# Tuning a minibinder against a BrnT family toxin

The target is a bacterial BrnT family toxin: MLIERLIWDTWNRDHIAQHDVTPEEVEQVISNEYVFFPSYKGRVVVIGLTDTGRALHITLATHGVETYYVVTARVADRKERAYYQKYKDEQQEVSV

The starting minibinder is: SADRERFESILGRARDPKARAFMQLMFDRLEAGEGASVDYYYKLMQIVGDPRRFREMLASLPPEQAAVYREFVHFMNDALTRKAAEAAQ

Folding the sequences together gives this model.
Amino acid sequence: MLIERLIWDTWNRDHIAQHDVTPEEVEQVISNEYVFFPSYKGRVVVIGLTDTGRALHITLATHGVETYYVVTARVADRKERAYYQKYKDEQQEVSV
Amino acid sequence: SADRERFESILGRARDPKARAFMQLMFDRLEAGEGASVDYYYKLMQIVGDPRRFREMLASLPPEQAAVYREFVHFMNDALTRKAAEAAQ
């Protein structure tokens, strides 16, 4: 999954601020190695680390070609961090 | 099958040997996974959709071949999402 652009507005900036998450932290996760999963109602979940190592769980809605609206973002819980560790190593598996 | 027909159409338009080899391997793994767990399909998603590999492959290809590769990745993501949903039932 490729994410070229995130869509921000006043609503979603204020919403994630309630979870002590900044748009800068979300952009950092997207710029690093992240894992992703299909989610409820055609949304996508992203789990990854900020530049400081803070693990985030981010919910995205498709907004265009490789462009997503940030629905919400919060600190990843223990199970979600385990998911990140489990699946990040699969991204490096190539046998061609 | 519809997935195989669509894959063969995409592969037939890919000219780069490295891209063709990766596409064939990923599709072979999709087919080999019939009846597999959600975990199998989620693992394959992470490989096919890995942002670093995706960007690197696109940068190595002429624009028209990059478009074929994007079509492949989108096709695989749709197919893997369907298979994962079926496995969860």

All structures and outcomes here are computed predictions of the interface, not measurements.

## 1. Position 53

Is the mutant with lysine in place of the binder's Arg53 predicted to bind better? No, about equally. In helix 4, arginine grazes the target's Gln91 and Val94, while lysine hydrogen-bonds to the Val94 backbone. That brings no clear advantage, so arginine stays.

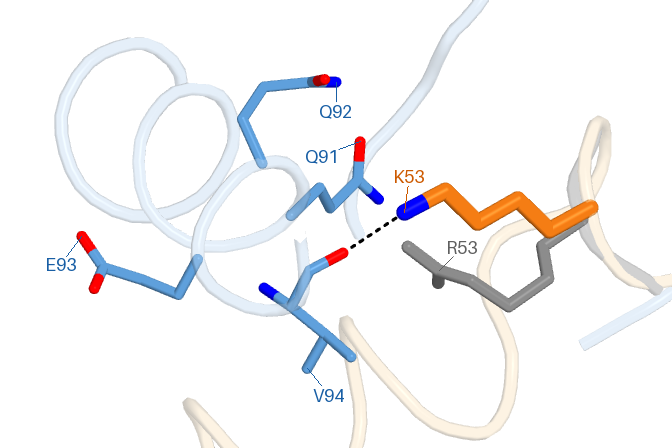
Lysine (new, orange) in place of Arg53 (old, gray), with the target's Gln91, Glu93 and Val94 (blue). Each close-up shows one of several predicted models, with close polar atoms joined by dashes; only those that persist from model to model count as bonds in the text.

## 2. Position 50

Would serine in place of the binder's Asp50 help or hurt predicted binding? It helps. Both loop residues rest against the target's Gln91, but aspartate also holds a negative charge near the target's Glu33. Removing that repulsion probably explains the gain, even though the binder's Arg55 loses touch with the target's Leu2. This mutant becomes the parent sequence for the next mutation.

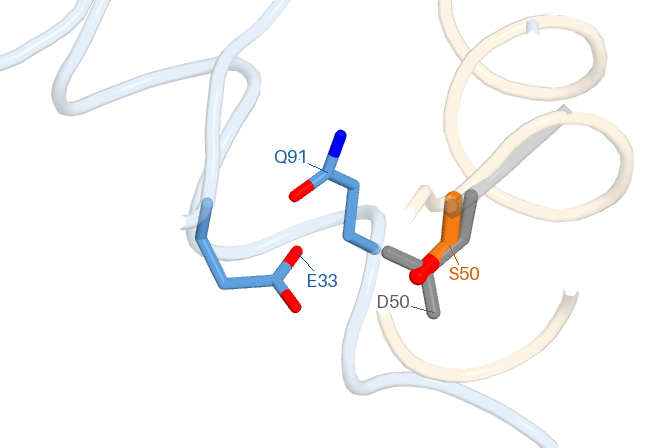
Serine in place of Asp50, with the target's Glu33 and Gln91.

## 3. Position 45

Would arginine in place of the binder's Met45 improve on the parent sequence? No, it is a large predicted setback, with no reliable bound arrangement. From helix 3, methionine nestles against the target's Phe36 and Pro38, a nonpolar patch that probably accommodates a charge poorly. Methionine stays.

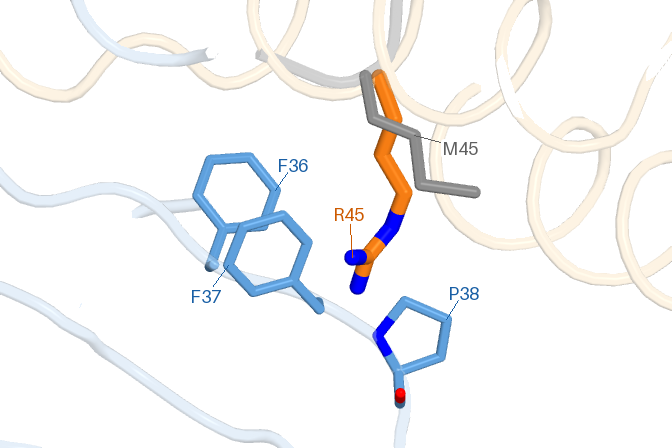
Arginine in place of Met45, with the target's Phe36, Phe37 and Pro38.

## 4. Position 49

What is the net effect of glutamate in place of the binder's Gly49? A predicted loss in binding. Glycine, ending helix 3, forms a backbone-to-backbone hydrogen bond with the target's Met1. Glutamate keeps it, adds another to the Met1 backbone, and leans against Met1 and nearby Phe36. Meanwhile, the binder's Gln46 loses the target's Gln91. The added side chain may disturb a close fit, and glycine is retained.

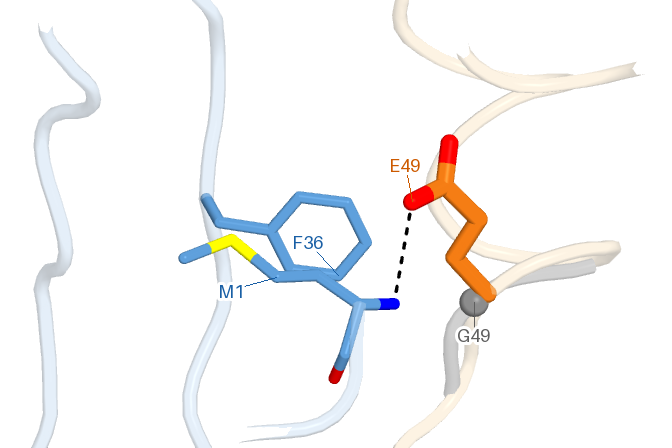
Glutamate in place of Gly49, with the target's Met1 and Phe36.

## 5. Position 77

Is the mutant with methionine in place of the binder's Asn77 predicted to bind better? No, far worse, and the complex cannot be modelled reliably. This helix 5 asparagine has no lasting contact to lose, so perhaps the longer methionine lacks room. The mutation is dropped.

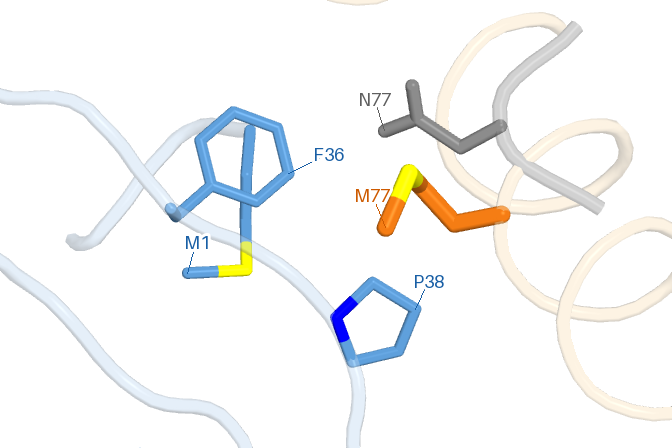
Methionine in place of Asn77, with the target's Met1, Phe36 and Pro38.

## 6. Position 29

Would lysine in place of the binder's Arg29 help or hurt? It helps predicted binding and joins the parent sequence. Neither side chain in helix 2 touches the target consistently, and both are positive, so the contacts leave this gain unexplained.

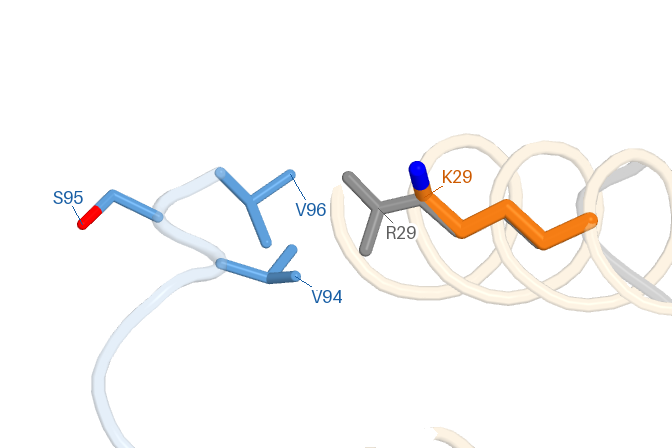
Lysine in place of Arg29, with the target's Val94, Ser95 and Val96.

## 7. Positions 55 and 81

Would glutamate in place of the binder's Arg55, with valine in place of Thr81, be an improvement? No, the prediction is much worse, with no trustworthy placement of the binder. Arginine hydrogen-bonds to the backbone of the target's Ile30, and threonine lies against the target's Pro38. Glutamate cannot donate such a bond, but either mutation could be responsible. Neither is kept.

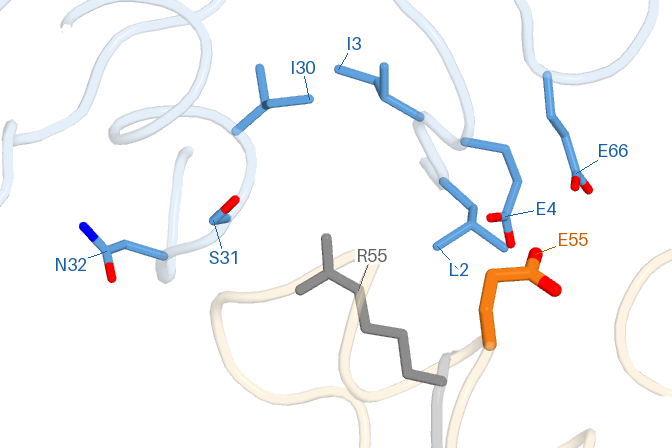
Glutamate in place of Arg55, overlaid on the parent sequence's pose, with the target's Ile30, Ser31 and Asn32.

## 8. Position 58

What is the net effect of phenylalanine in place of the binder's Leu58? Essentially none is predicted. Leucine in helix 4 brushes the target's Leu2, whereas the ring finds no stable partner. The binder's Val73 and His74 gain contact with Leu2 while its Arg55 loses a hydrogen bond, changes that may cancel. Leucine stays.

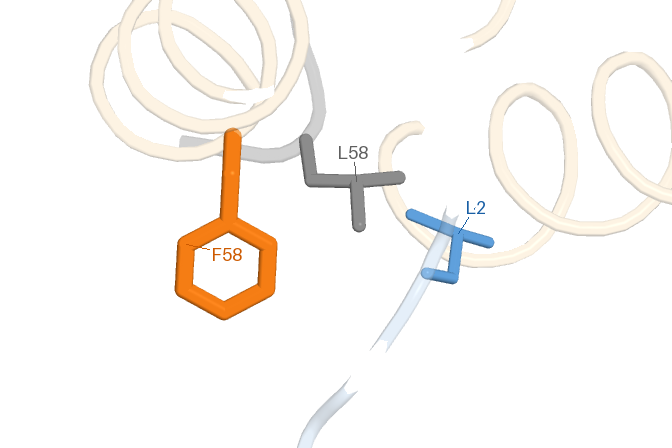
Phenylalanine in place of Leu58, with the target's Leu2.

## 9. Positions 11 and 46

Is the mutant with tyrosine in place of the binder's Leu11 and asparagine in place of Gln46 predicted to bind better? Yes, and both mutations are kept. Position 11, in helix 1, makes no regular target contact either way.

Like glutamine, Asn46 hydrogen-bonds to the target's Phe36 backbone and touches Phe36, Tyr87 and Gln91. It adds contact with Val35 there, and its backbone bonds to Gln91. The binder's Arg55 also gains a bond to the target's Ser31 backbone. The shorter amide may fit more snugly, though neither mutation is tested alone.

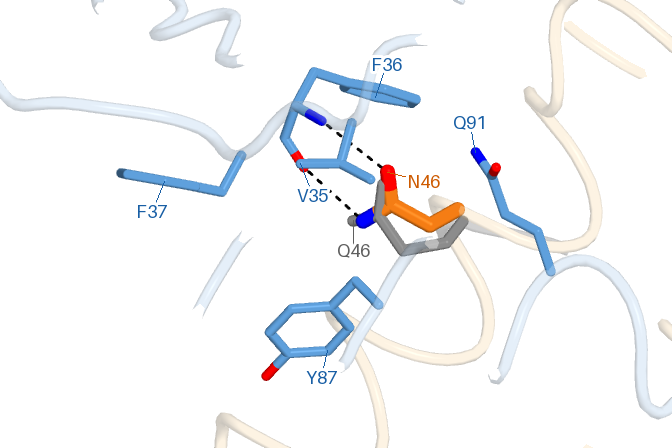
Asparagine in place of Gln46, with the target's Val35, Phe36, Tyr87 and Gln91.

## 10. Position 52

Would glutamate in place of the binder's Arg52 help or hurt? Neither, really, in the prediction. Both residues in helix 4 bond to the target's Glu33 through their backbone. Glutamate brings like charges together, but the binder's Ser50 gains a hydrogen bond to Glu33, perhaps compensating. The parent sequence is unchanged.

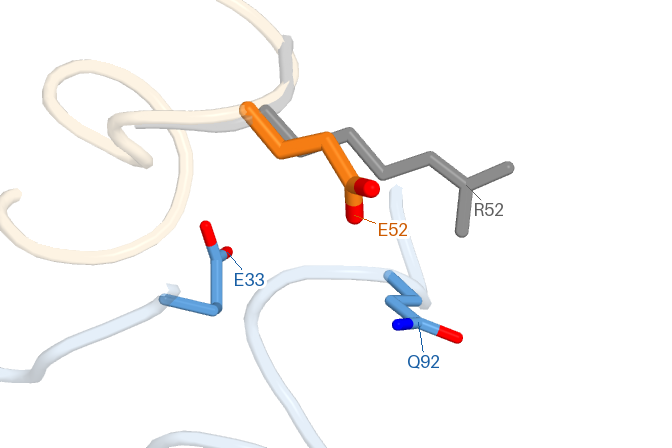
Glutamate in place of Arg52, with the target's Glu33 and Gln92.

## 11. Positions 52, 54 and 77

Would glutamate in place of Arg52, serine in place of Phe54 and threonine in place of Asn77 improve the binder? Yes, the predicted improvement carries all three forward. Glu52 loses the backbone bond to the target's Glu33 and sits near its like charge. Ser54 only skims the target's Leu2, which phenylalanine pressed against.

Thr77, however, settles against the target's Phe36, which asparagine hardly reached. A compact, branched side chain may fit where methionine does not, but no single mutation can claim the gain.

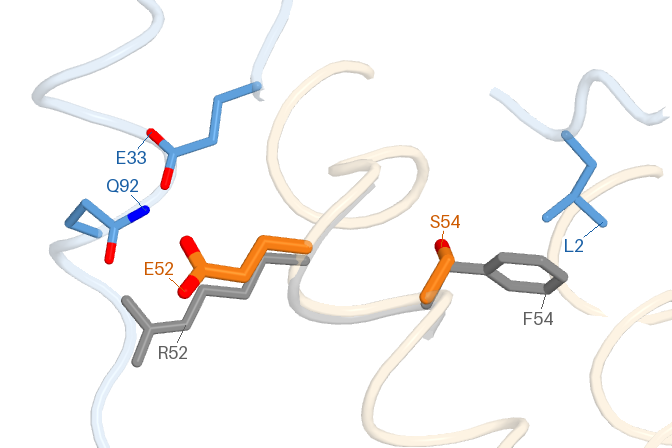
Glutamate in place of Arg52 and serine in place of Phe54, with the target's Leu2, Glu33 and Gln92.

## 12. Positions 43 and 70

What is the net effect of phenylalanine in place of the binder's Lys43 and histidine in place of Arg70? A large predicted loss. Lysine in helix 3 lies along the target's Tyr87 and Glu90, while phenylalanine keeps only Glu90. Histidine in helix 5 still touches the target's Leu2 but forfeits arginine's salt bridge to Glu66. Losing either positive charge beside a glutamate could matter, and both mutations are discarded.

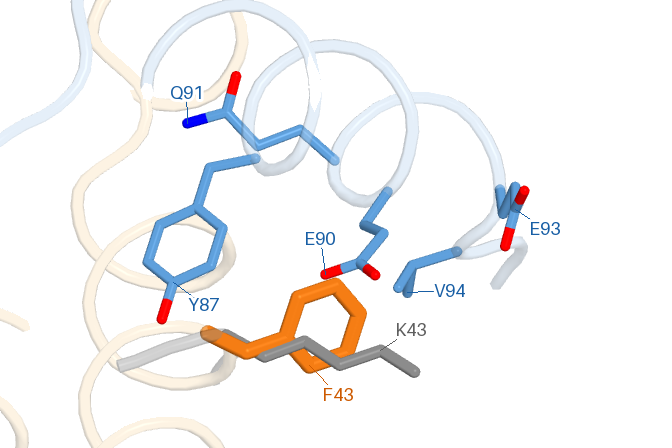
Phenylalanine in place of Lys43, with the target's Tyr87, Glu90 and Gln91.

## 13. Position 54

Is the mutant with glycine in place of the binder's Ser54 predicted to bind better? No, comparably. The faint contact with the target's Leu2 disappears, as do the binder's Arg55 bond to the target's Ile30 and its packing against Ser31. The binder's Tyr42 picks up the target's Tyr83. Serine apparently contributes little, but it stays.

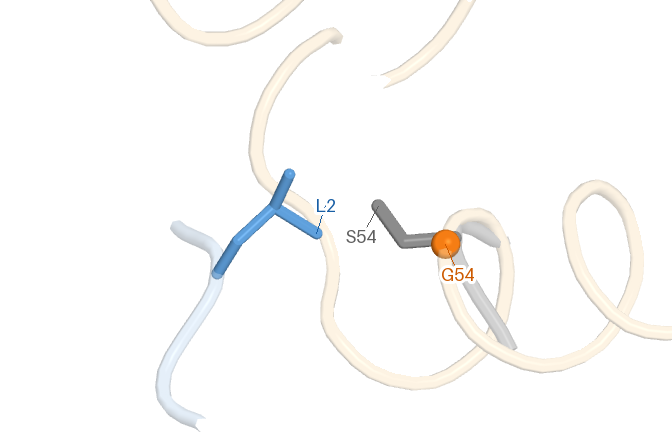
Glycine in place of Ser54, with the target's Leu2.

## 14. Position 39

Would glutamate in place of the binder's Asp39 help or hurt? Neither is predicted. Both acids in helix 3 form a salt bridge with the target's Lys86 and sit near its Glu90. Glutamate gives up the hydrogen bond and packing with the target's Tyr87, suggesting that those are dispensable here. Aspartate remains.

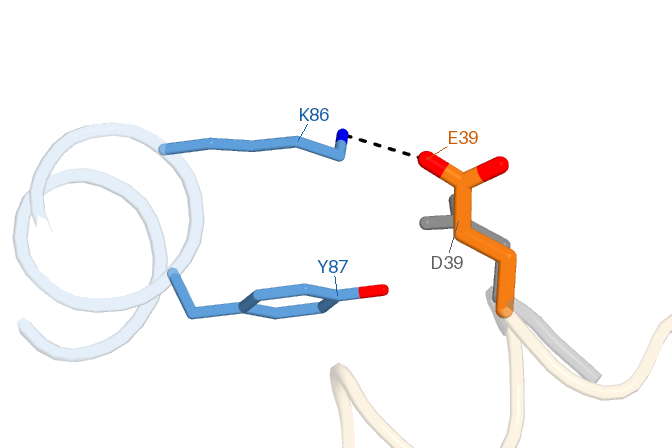
Glutamate in place of Asp39, with the target's Lys86 and Tyr87.

## 15. Positions 43, 55 and 70

Would glutamine in place of both Lys43 and Arg55, with isoleucine in place of Arg70, improve the binder? No, it is a large predicted setback, without a dependable model of the complex. The original side chains engage the target's Tyr87 and Glu90, Ile30 and Ser31, and Leu2 and Glu66, respectively. Removing three positive charges from an interface with an acidic target is plausibly costly, but their shares cannot be separated. None of the mutations is kept.

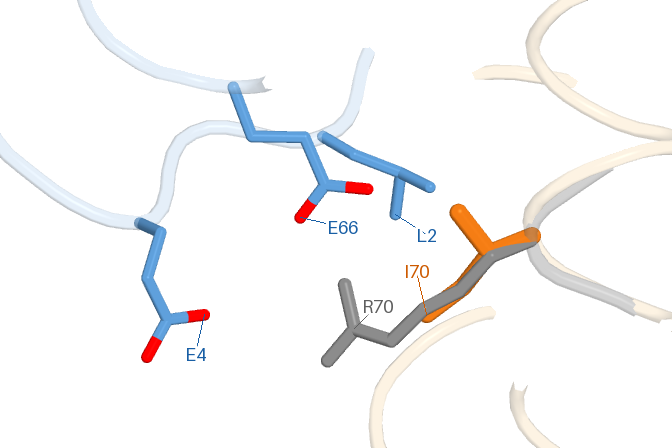
Isoleucine in place of Arg70, overlaid on the parent sequence's pose, with the target's Leu2, Glu4 and Glu66.

## 16. Position 70

What is the net effect of leucine in place of the binder's Arg70? A predicted loss. Leucine forms no salt bridge and only grazes the target's Leu2 and Glu66. The binder's Val73 loses Leu2, and its His74 loses both partners. Arginine's reach and charge seem to anchor this stretch of helix 5, so it stays.

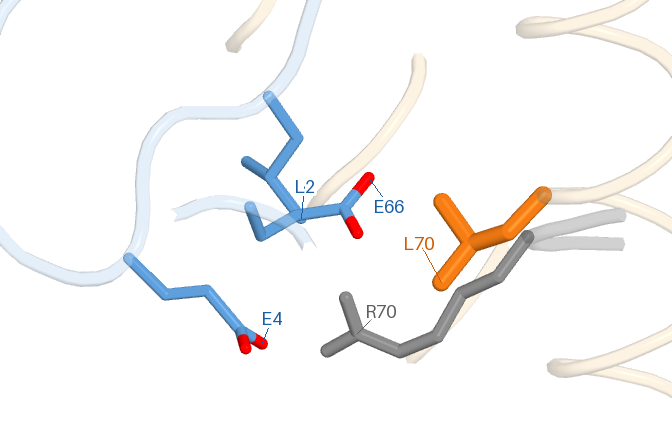
Leucine in place of Arg70, with the target's Leu2, Glu4 and Glu66.

## 17. Position 52

Is the mutant with arginine in place of the binder's Glu52 predicted to bind better? No, about the same. Arginine removes the like-charge pairing, lies against the target's Glu33 and restores the backbone hydrogen bond. With swaps in both directions neutral, charge here seems unimportant. Glutamate remains.

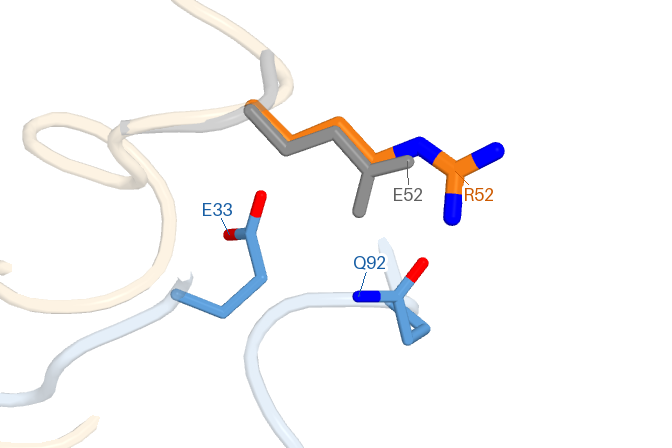
Arginine in place of Glu52, with the target's Glu33 and Gln92.

## 18. Position 77

Would valine in place of the binder's Thr77 help or hurt? Neither, by prediction. These similarly shaped side chains both rest against the target's Phe36, suggesting that size matters more than the hydroxyl. Threonine stays.

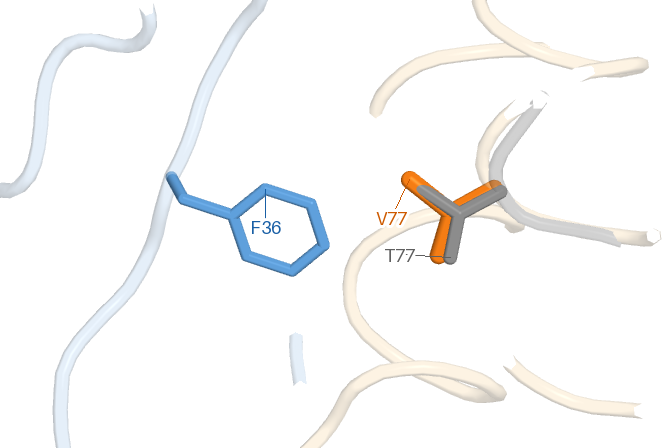
Valine in place of Thr77, with the target's Phe36.

## What the predictions favor

The best design is mutant 11, carrying Tyr11, Lys29, Asn46, Ser50, Glu52, Ser54 and Thr77, and it is predicted to bind far better than the start.

Its sequence is: SADRERFESIYGRARDPKARAFMQLMFDKLEAGEGASVDYYYKLMNIVGSPERSREMLASLPPEQAAVYREFVHFMTDALTRKAAEAAQ

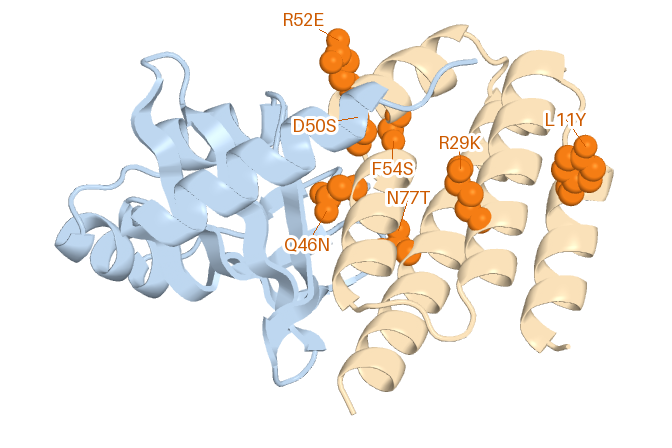
The final complex, with the target pale blue, the binder pale orange and side chains that differ from the start as orange spheres.

The predictions favor a close, uncharged fit over the target's strand from Val35 to Pro38. The binder supplies nonpolar Met45, a backbone-bonding amide at 46 and compact threonine or valine at 77. Its Tyr42 and Thr81 also cover this patch, though neither is tested alone. Beside the target's Met1, glycine is preferred at binder position 49, and neutral serine at 50 suits the neighborhood of the target's Glu33.

Around this center, the predictions favor arginine at binder position 70, paired with the target's Glu66. Either acid at 39 can meet the target's Lys86. The binder's Lys43 and Arg55 look worth preserving, although they are changed only alongside other residues. Positions 52, 53, 54 and 58 tolerate the alternatives tried.

The choices to avoid are arginine at 45, glutamate at 49, aspartate at 50, long methionine at 77 and loss of the salt bridge at 70.